User: A lysine between two methionines, the usual attachment point for biotin, marks this site on the biotin carboxyl carrier protein subunit of bacterial acetyl-CoA carboxylase. The binder is an antibody Fv.

Target sequence: MSKIVAVMAGNVYQILVKPGDQVEAGQNVVVLESMKMEIAITVGSGGTVKEVIVSEGDFVNEGDLLIELE

Starting Fv: VH: EVQLVESGGGVVQPGGSLRLSCAASGFTFDNLGSHWVRQAPGKGLEWVSVIRGVRGKTYYADSVKGRFSISRDDSKNSLYLQMNSLRTEDTALYYCAKAETFPTDIPGVAIVGMAVWGQGTTVTVSS VL: QSVLTQPPSASGTPGQRVTISCSGSSSNIGRYRVNWYQQLPGTAPKLLIYSNNYRPSGVPDRFSGSKSGTSASLAISGLQSEDEADYYCAAREGRTDLVFGGGTKLTVL

The two are predicted to dock like this:
Amino acid sequence: MSKIVAVMAGNVYQILVKPGDQVEAGQNVVVLESMKMEIAITVGSGGTVKEVIVSEGDFVNEGDLLIELE
Amino acid sequence: EVQLVESGGGVVQPGGSLRLSCAASGFTFDNLGSHWVRQAPGKGLEWVSVIRGVRGKTYYADSVKGRFSISRDDSKNSLYLQMNSLRTEDTALYYCAKAETFPTDIPGVAIVGMAVWGQGTTVTVSS
Amino acid sequence: QSVLTQPPSASGTPGQRVTISCSGSSSNIGRYRVNWYQQLPGTAPKLLIYSNNYRPSGVPDRFSGSKSGTSASLAISGLQSEDEADYYCAAREGRTDLVFGGGTKLTVL
């Protein structure tokens, strides 16, 4: 089971996937607002979304869990 | 070839309605953000609306709020703008535009930008 | 009235450097990144600069962008006749809105 984490601190601006979705390597899954930029977080390897840990508007730190894959 | 093609424009009287369509080919609409942007004759660009995110949240410029409705149909790979209670000030060329990501030097990080535009469809609201 | 202020026109001769300013406020350019669009006559806008100073693939390096405080600037060096176009800055305004500058018509003399 794989974990997708924030690569930098920011606010969750968009959530692009939901539980049950199939994702492929390189797919955008979350957009963070960080350092006045919209940063898309991509998945490293494919899988099925098990759970989306965060909500739009949440503040996250680098390393915080965003999405869990099955 | 990546392409957006708008249709559904026309001539309509004030108070009328039109539904614009935007068909994508060479890619699929996704959740990053799909926009309508308009340009009145001889004027600049004006953002109109966006649909974004997995829940399909919609946002509108104040000038059209309550009158226009954006939607997306994934089965037809199309974006729509329902325009009601049209005013002469709504006369413009209406563009469909799609957000995309651009690479960075940071692994797992891309920058979002509005990169793909259609050629527009003309809406004229006149008596 | 545009939220972002650009000069309505600019001009230069081939080979020269031209700059186009874009003035905003703390609620847009002061807080968010700036994009620039080029619109050739009779065509759709094209993304020219994203995130203040990055160029998409296919945009020549003679186009450059910068941002300082609540203002942004597009610079065109080595001006060519095909650069004659309208140029727009754009930025977020608040959480949900996007705003454009009024546009600058660039004439190549």
């Amino acid at each position: 089971m794989s974990k997708i984490v924030a690569v930098m601190a920011g606010n969750v601006y968009q959530i692009l996937v939901k539980p049950g979705d199939q994702v492929e390597a390189g797919q955008n899954v979350v957009v963070l607002e960080s350092m006045k930029m919209e940063i898309a977080i991509t998945v490293g390897s494919g899988g099925t979304v098990k759970e989306v840990i965060v909500s739009e508007g949440d503040f996250v730190n680098e390393g915080d869990l965003l999405i869990e894959l099955e | 070839e990546v392409q957006l093609v708008e249709s559904g424009g026309g001539v309509v009287q004030p108070g009328g309605s039109l539904r614009l369509s935007c068909a994508a080919s060479g890619f699929t609409f996704d959740n990053l953000g799909s926009h309508w942007v308009r340009q009145a004759p001889g004027k600049g660009l004006e953002w109109v609306s966006v649909i974004r995110g997995v829940r399909g949240k919609t946002y509108y410029a104040d000038s059209v709020k309550g009158r226009f409705s954006i939607s997306r149909d994934d089965s037809k790979n199309s974006l729509y703008l329902q325009m009601n209670s049209l005013r002469t000030e709504d006369t413009a060329l209406y563009y469909c535009a799609k957000a995309e990501t651009f690479p960075t030097d940071i692994p797992g990080v891309a920058i979002v930008g509005m990169a793909v535009w259609g050629q527009g469809t003309t809406v004229t609201v006149s008596s | 009235q545009s939220v972002l202020t650009q000069p309505p026109s600019a001009s230069g001769t081939p080979g020269q450097r031209v700059t186009i300013s874009c003035s905003g406020s703390s609620s847009n350019i002061g807080r968010y990144r700036v994009n620039w669009y080029q619109q050739l006559p009779g065509t759709a806008p094209k993304l020219l600069i994203y995130s203040n100073n990055y160029r998409p693939s296919g945009v020549p390096d003679r186009f450059s962008g910068s941002k300082s405080g609540t203002s942004a600037s597009l610079a065109i060096s080595g001006l060519q006749s095909e650069d004659e176009a309208d140029y727009y800055c754009a930025a977020r305004e608040g959480r949900t809105d996007l705003v454009f500058g009024g546009g600058t018509k660039l004439t190549v003399l």

How do they meet?

Expert: Every structure and binding outcome here is computed, with no measurement behind it. Numbering runs sequentially along each chain; binder residues are marked VH or VL, and unmarked residues are the target's. CDR-H3 pairs backbones with the strand from Glu38 to Thr42, CDR-H1 and CDR-H2 meet Tyr13 through Lys18, and CDR-L1 lies by that lysine, Lys36.

User: VH Leu32 rests against Leu16. What does VH p.Leu32Ser do?

Expert: The mutant is predicted to bind more weakly, and it has no reliable pose. A small polar serine probably cannot replace leucine's hydrophobic contact.

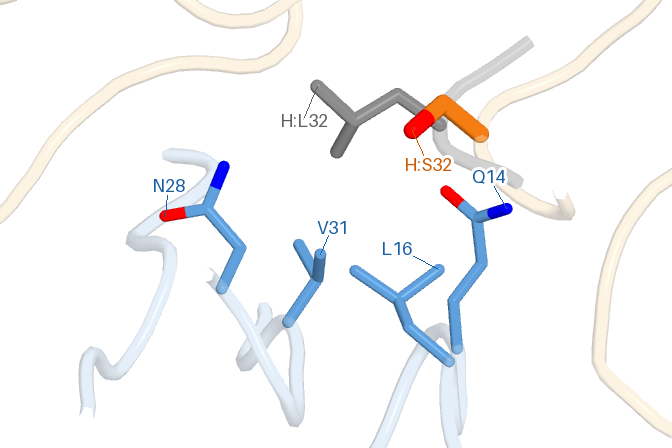
VH p.Leu32Ser near Gln14, Leu16, Asn28 and Val31, with the old side chain gray, the new one orange and target residues blue. Each close-up shows one of several predicted models, with close polar atoms joined by dashes; some don't hold up in repeat predictions, and the text doesn't count them.

User: VH Gly53 hydrogen-bonds to Gln14 through its backbone, and VH Ala110 pairs backbones with Ala40. What about VH p.Gly53Val with VH p.Ala110Leu?

Expert: Predicted binding is reduced, and the placement becomes uncertain. A branched side chain might disturb either backbone contact, but the two effects cannot be separated.

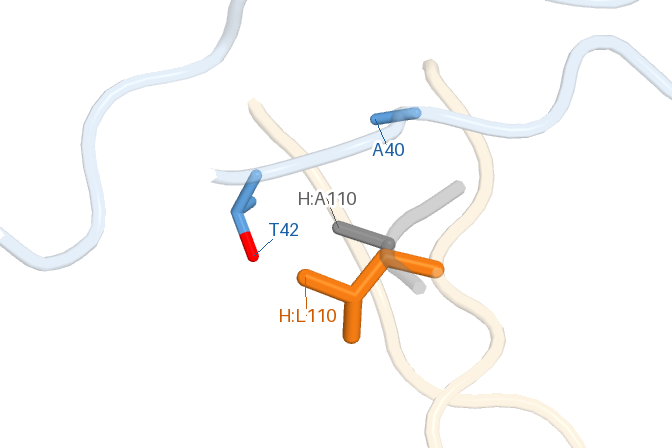
VH p.Ala110Leu beside Ala40 and Thr42.

User: In CDR-L1, VL Arg31 and VL Arg33 both graze Lys36. How do VL p.Arg31Leu and VL p.Arg33Thr fare together?

Expert: This mutant is predicted to bind more tightly and becomes the parent sequence, the base for further edits. VL Leu31 still only brushes Lys36, while VL Thr33 settles against Met37. Less positive charge beside the lysine and the new packing could both contribute.

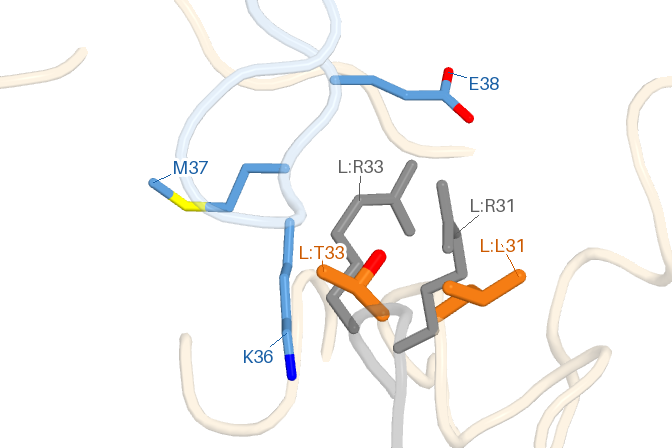
VL p.Arg31Leu and VL p.Arg33Thr near Lys36, Met37 and Glu38.

User: VH Thr101 lightly touches Asn28 and Ala40, and VL Thr33 now lies on Met37. What happens with VH p.Thr101Leu and VL p.Thr33Ile?

Expert: The pair is predicted to be severely damaging, leaving no dependable model of the complex. Each edit trades a hydroxyl for hydrophobic bulk, which may not fit at one or both positions.

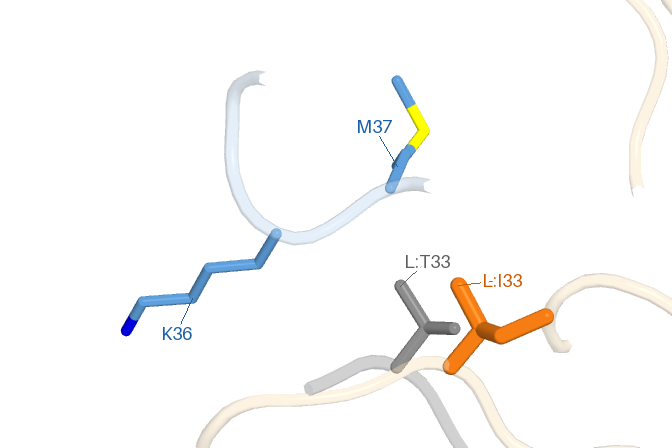
VL p.Thr33Ile beside Lys36 and Met37.

User: VH Val54 pairs backbones with Ile15 and lies along Ile15 through Lys18. VL Arg92 rests on Tyr13 and forms salt bridges with Glu33 and Glu38. What of VH p.Val54Ile plus VL p.Arg92Tyr?

Expert: Predicted binding falls sharply, and no clear pose emerges. Tyrosine cannot balance the glutamates' charge, making it the likelier cause, though the isoleucine may share the blame.

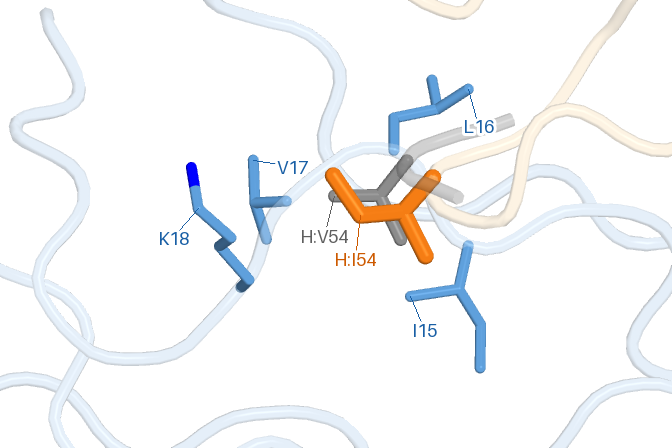
VH p.Val54Ile against Ile15, Leu16, Val17 and Lys18.

User: What about VH p.Ala110Trp alone, where the backbone pairs with Ala40?

Expert: It is predicted to bind far more weakly, without a trustworthy pose. Tryptophan's fused rings in particular may be hard to accommodate while keeping the strands paired.

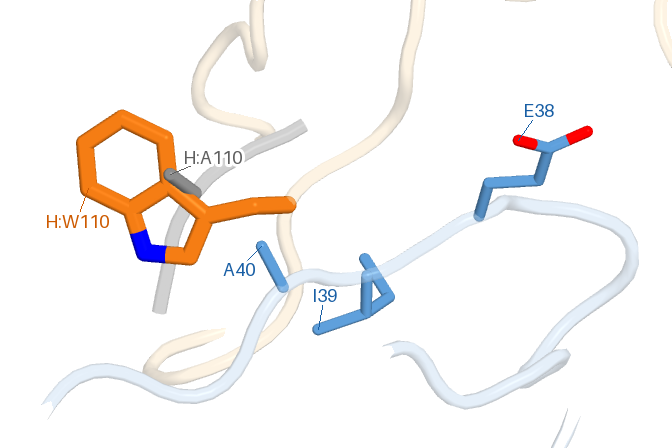
VH p.Ala110Trp, laid onto the parent sequence's pose, near Glu38, Ile39 and Ala40.

User: VH Asn31 touches Leu16 and hydrogen-bonds to its backbone, while VH Gly53 now only skims Gln14, Ile15 and Leu16. How does VH p.Asn31Val do with VH p.Gly53Val?

Expert: Predicted binding is greatly reduced, and the Fv cannot be placed with confidence. Valine cannot make asparagine's side-chain hydrogen bond, and it may crowd the loop at VH position 53. Either could account for the loss.

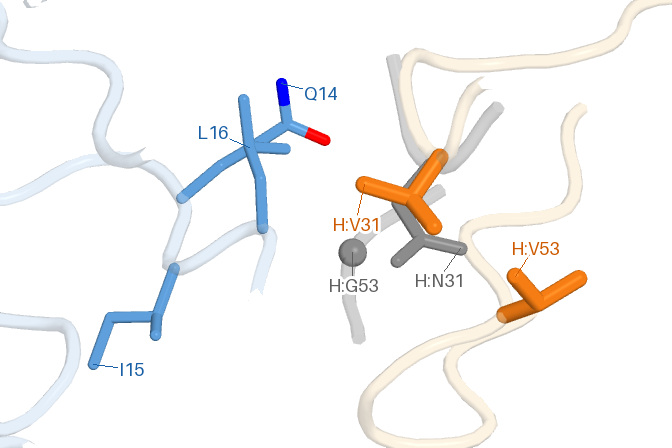
VH p.Asn31Val and VH p.Gly53Val near Gln14, Ile15 and Leu16.

User: In this parent sequence, VH Leu32 only brushes Gln14, Leu16, Asn28 and Val31 of the target, but first take VH p.Val54Thr with VH p.Gly108Glu. VH Val54 binds along Ile15 through Lys18, and VH Gly108 pairs backbones with Thr42.

Expert: That combination is predicted to be highly damaging, and its pose is unresolved. Threonine puts a hydroxyl into a largely nonpolar contact, and glutamate restricts a flexible backbone. Both are plausible costs, and neither is isolated.

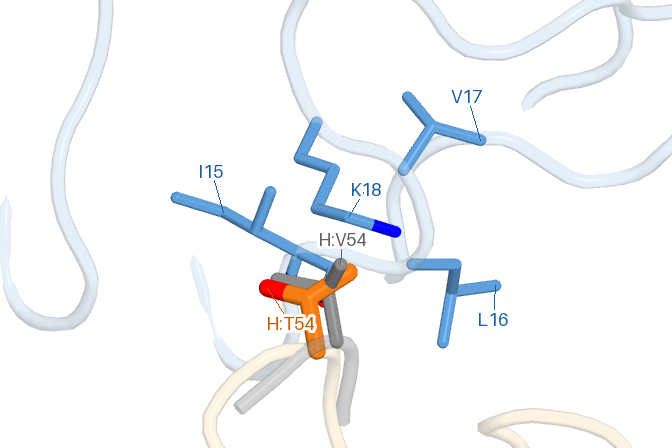
VH p.Val54Thr beside Ile15, Leu16, Val17 and Lys18.

User: And VH p.Leu32Ser in this background, given those light contacts around Leu16?

Expert: Again the mutant is predicted to bind more weakly, with no settled pose. Even loosely placed, leucine may shelter the hydrophobic patch or support CDR-H1's shape.

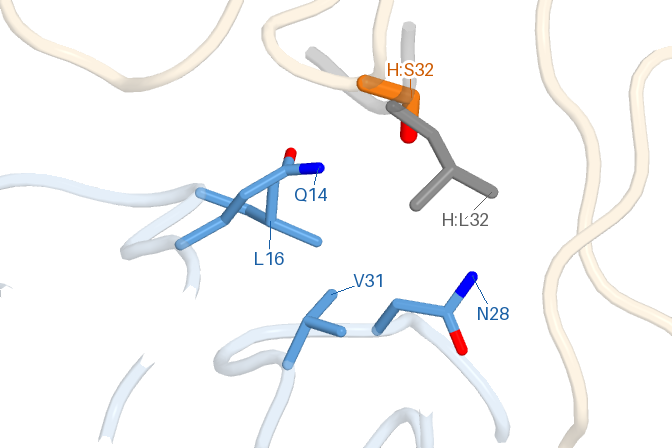
VH p.Leu32Ser near Gln14, Leu16, Asn28 and Val31.

User: VL Arg95 now lightly touches Val12, Tyr13, Glu56 and Gly57, and VH Ala110 still pairs with Ala40. What do VL p.Arg95Tyr and VH p.Ala110Phe do?

Expert: Predicted binding is essentially unchanged, so the parent sequence stays. VH Phe110 keeps the backbone pairing, so this position can take a ring, at least in this combination. VL Tyr95 packs against Tyr13, bonds to it through the backbone and hydrogen-bonds to Glu56. VH Ile111 gains contact with Met37, and VL Gly30 a bond to Lys36.

However, VH Arg52 loses its packing with Tyr13, VH Gly108 its pairing with Thr42, and VH Val109 its contact with Val7. Gains and losses appear to cancel.

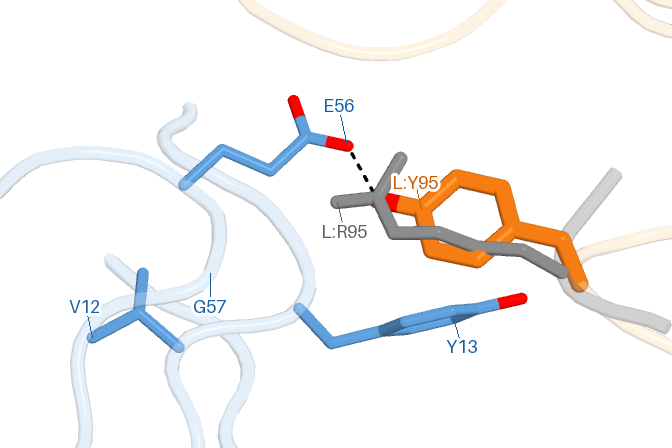
VL p.Arg95Tyr near Val12, Tyr13, Glu56 and Gly57.

User: VH Gly108 pairs with Thr42, and VH Val109 nestles against Val7, Met8 and Ile39. What about VH p.Gly108Ile with VH p.Val109Tyr?

Expert: These edits are predicted to be damaging, and the binding arrangement is uncertain. Enlarging both neighbors may push CDR-H3 off the strand, though one alone could be responsible.

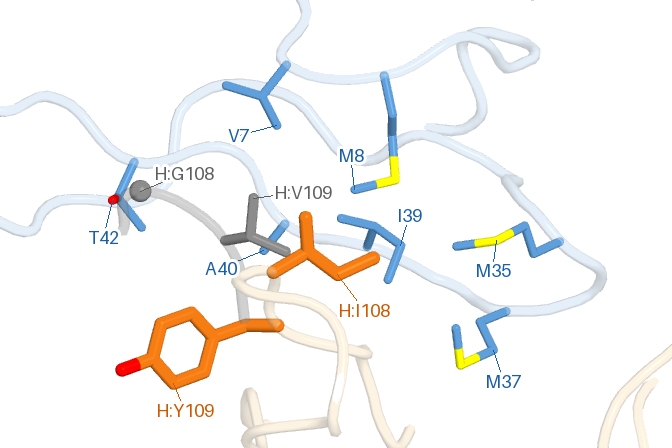
VH p.Gly108Ile and VH p.Val109Tyr, laid onto the parent sequence's pose, near Val7, Met8, Ile39 and Thr42.

User: VH Gly53 skims Gln14 through Leu16, and VL Arg95 sits loosely by Tyr13 and Glu56. How do VH p.Gly53Ser and VL p.Arg95Ser fare?

Expert: Predicted binding improves, and both edits enter the parent sequence. VH Ser53 hydrogen-bonds to Glu56, while VL Ser95 just touches Tyr13. Serine offers the carboxylate a hydroxyl with little bulk, which valine cannot do. That may explain the gain, although removing the arginine could also help.

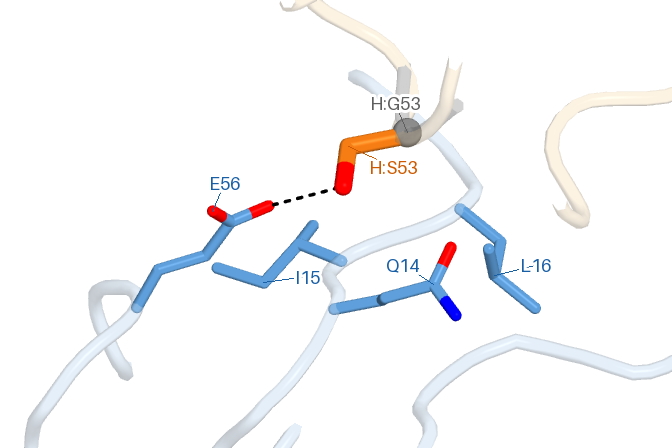
VH p.Gly53Ser near Gln14, Ile15, Leu16 and Glu56.

User: VL Tyr32 grazes Glu33 and Lys36, while VL Asp97 has no lasting target contact. What comes of VL p.Tyr32Ser and VL p.Asp97His?

Expert: The pair is predicted to be advantageous and is carried forward. VL Ser32 brushes only Lys36, and VL His97 makes no steady contact either. Elsewhere, the VH Leu32 backbone gains a hydrogen bond to Gln14. The edited residues' contacts don't explain the result, though the Fv may sit slightly differently.

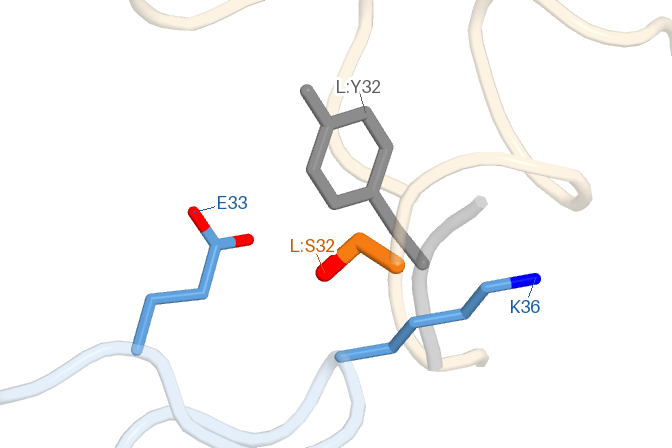
VL p.Tyr32Ser near Glu33 and Lys36.

User: Suppose VL p.Ser32Tyr reverses just that edit beside Lys36, leaving VL His97 in place?

Expert: Predicted binding is reduced, so serine stays. The tyrosine again grazes Glu33 and Lys36, while backbone hydrogen bonds from VH Leu32 to Gln14 and from VL Ser95 to Tyr13 disappear. This isolates a preference for serine, perhaps because the ring hinders seating elsewhere.

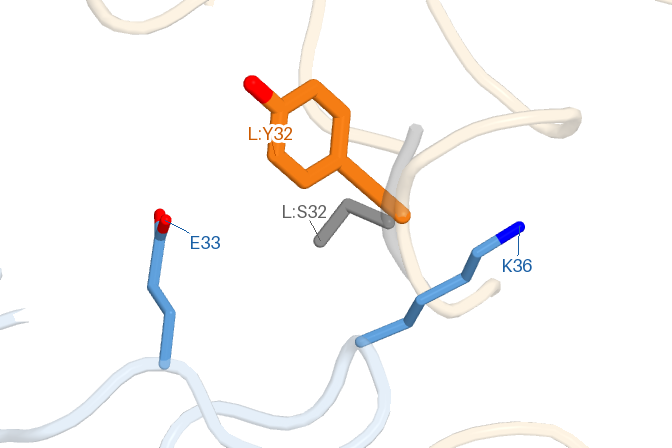
VL p.Ser32Tyr near Glu33 and Lys36.

User: Next door, VL Leu31 makes glancing contact with Glu33 and Lys36. What does VL p.Leu31Gly do?

Expert: The mutant is predicted to bind more tightly and becomes the parent sequence. Glycine keeps the same faint contacts. The VH Asn31 backbone gains a hydrogen bond to Gln14, while VH Val109 loses its packing against Met8. Leucine apparently offers little in this charged spot, and glycine may let the loop relax.

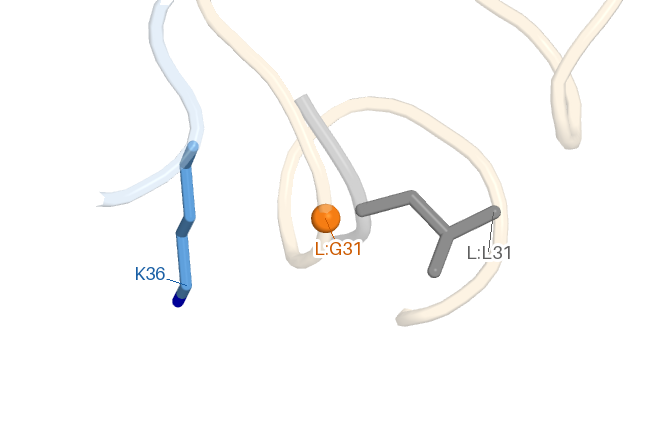
VL p.Leu31Gly beside Lys36.

User: VH Ile111 lightly touches Glu38 and Ile39, and the VL Ser95 backbone bonds to Tyr13. What about VH p.Ile111Leu with VL p.Ser95Gly?

Expert: They are predicted to be tolerated, with no clear gain, and are not kept. VH Leu111 reaches Met37, and VL Gly95 retains the Tyr13 bond, which needs no side chain. VH Thr101 gains packing and a hydrogen bond with Asn28. Apparently offsetting this, VH Asn31 loses its bond to Gln14, VH Gly108 a bond to Thr42, and VH Val112 its contact with the target's Val31.

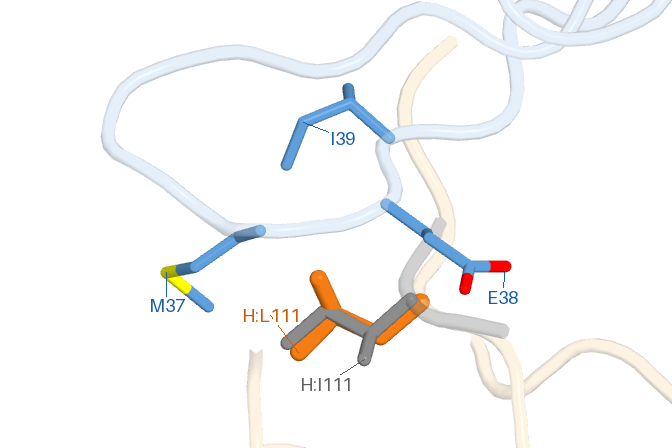
VH p.Ile111Leu near Met37, Glu38 and Ile39.

User: VH Arg52 lies across Tyr13 and Gln14 and hydrogen-bonds to the Tyr13 backbone. VH Ser53 bonds to Glu56. What follows from VH p.Arg52Asp and VH p.Ser53Asp?

Expert: This mutant is predicted to bind much more weakly, and no convincing pose remains. Aspartate lacks arginine's reach and hydrogen-bond donors, and negative charge near Glu56 is likely repulsive. Their separate shares are unknown.

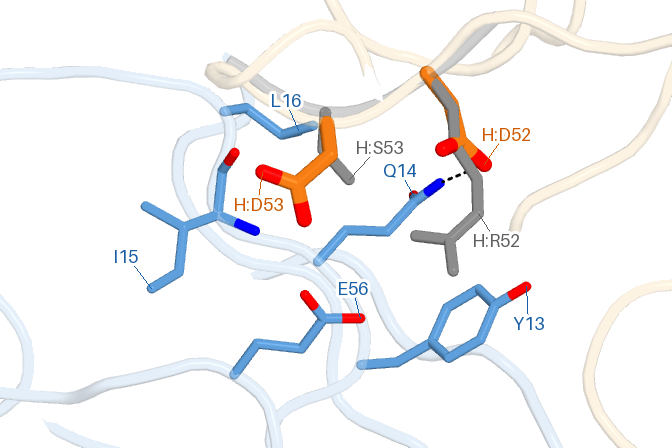
VH p.Arg52Asp and VH p.Ser53Asp near Tyr13, Gln14, Leu16 and Glu56.

User: VH Asn31 bonds to Gln14 and Leu16 and rests on the latter. VH Val54 pairs with Ile15 and lies along Ile15 through Lys18. How do VH p.Asn31Ser and VH p.Val54Phe fare?

Expert: Predicted binding drops, so neither is kept. VH Phe54 preserves valine's contacts, and VH Ser31 keeps those with Leu16. The backbone bond from VH position 31 to Gln14 is lost, but VH Ser53 gains one there. Such similar contacts leave the decline unexplained.

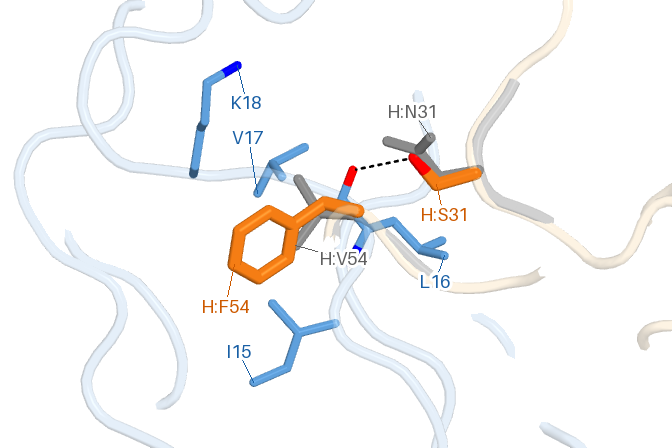
VH p.Asn31Ser and VH p.Val54Phe beside Ile15, Leu16, Val17 and Lys18.

User: Which design is best overall?

Expert: It is the parent sequence that gained VL p.Leu31Gly. Relative to the start, it carries VH p.Gly53Ser with VL p.Arg31Gly, p.Tyr32Ser, p.Arg33Thr, p.Arg95Ser and p.Asp97His. It is predicted to bind far more tightly, with a confidently modelled interface.

Final Fv: VH: EVQLVESGGGVVQPGGSLRLSCAASGFTFDNLGSHWVRQAPGKGLEWVSVIRSVRGKTYYADSVKGRFSISRDDSKNSLYLQMNSLRTEDTALYYCAKAETFPTDIPGVAIVGMAVWGQGTTVTVSS VL: QSVLTQPPSASGTPGQRVTISCSGSSSNIGGSTVNWYQQLPGTAPKLLIYSNNYRPSGVPDRFSGSKSGTSASLAISGLQSEDEADYYCAAREGSTHLVFGGGTKLTVL

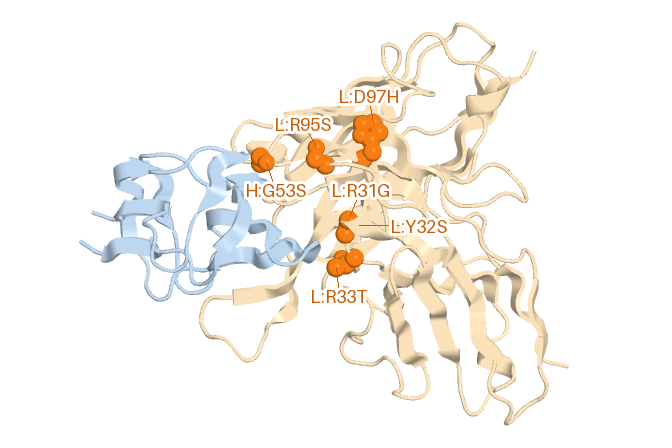
The whole final complex, with the target pale blue, the binder pale orange and side chains that differ from the start as orange spheres.

User: So what does this target want from a binder?

Expert: The predictions favor backbone pairing on two fronts: VH Gly108, VH Ala110 and VH Val112 with Thr42, Ala40 and Glu38, and VH Val54 with Ile15. Modest hydrophobic side chains accompany it, with VH Leu32 and VH Val54 at Leu16 and VH Val109 at Val7. VH Asn31 supplies a hydrogen-bond donor for the Leu16 backbone.

The best model flanks Tyr13 with VH Arg52 and VL Arg92, the latter also balancing Glu33 and Glu38. Glu56 takes a hydroxyl from VH Ser53 and a positive charge from VH Lys57. Around Lys36 and Met37, the predictions favor small, uncharged residues: VL Gly31, VL Ser32 and VL Thr33.

They disfavor serine at VH position 32, tryptophan at VH position 110, and tyrosine at VL position 32 or leucine at VL position 31. On evidence from paired edits only, they also argue against acidic residues at VH positions 52 and 53, valine at VH position 53, and replacing VH Val54, VH Gly108 or VL Arg92.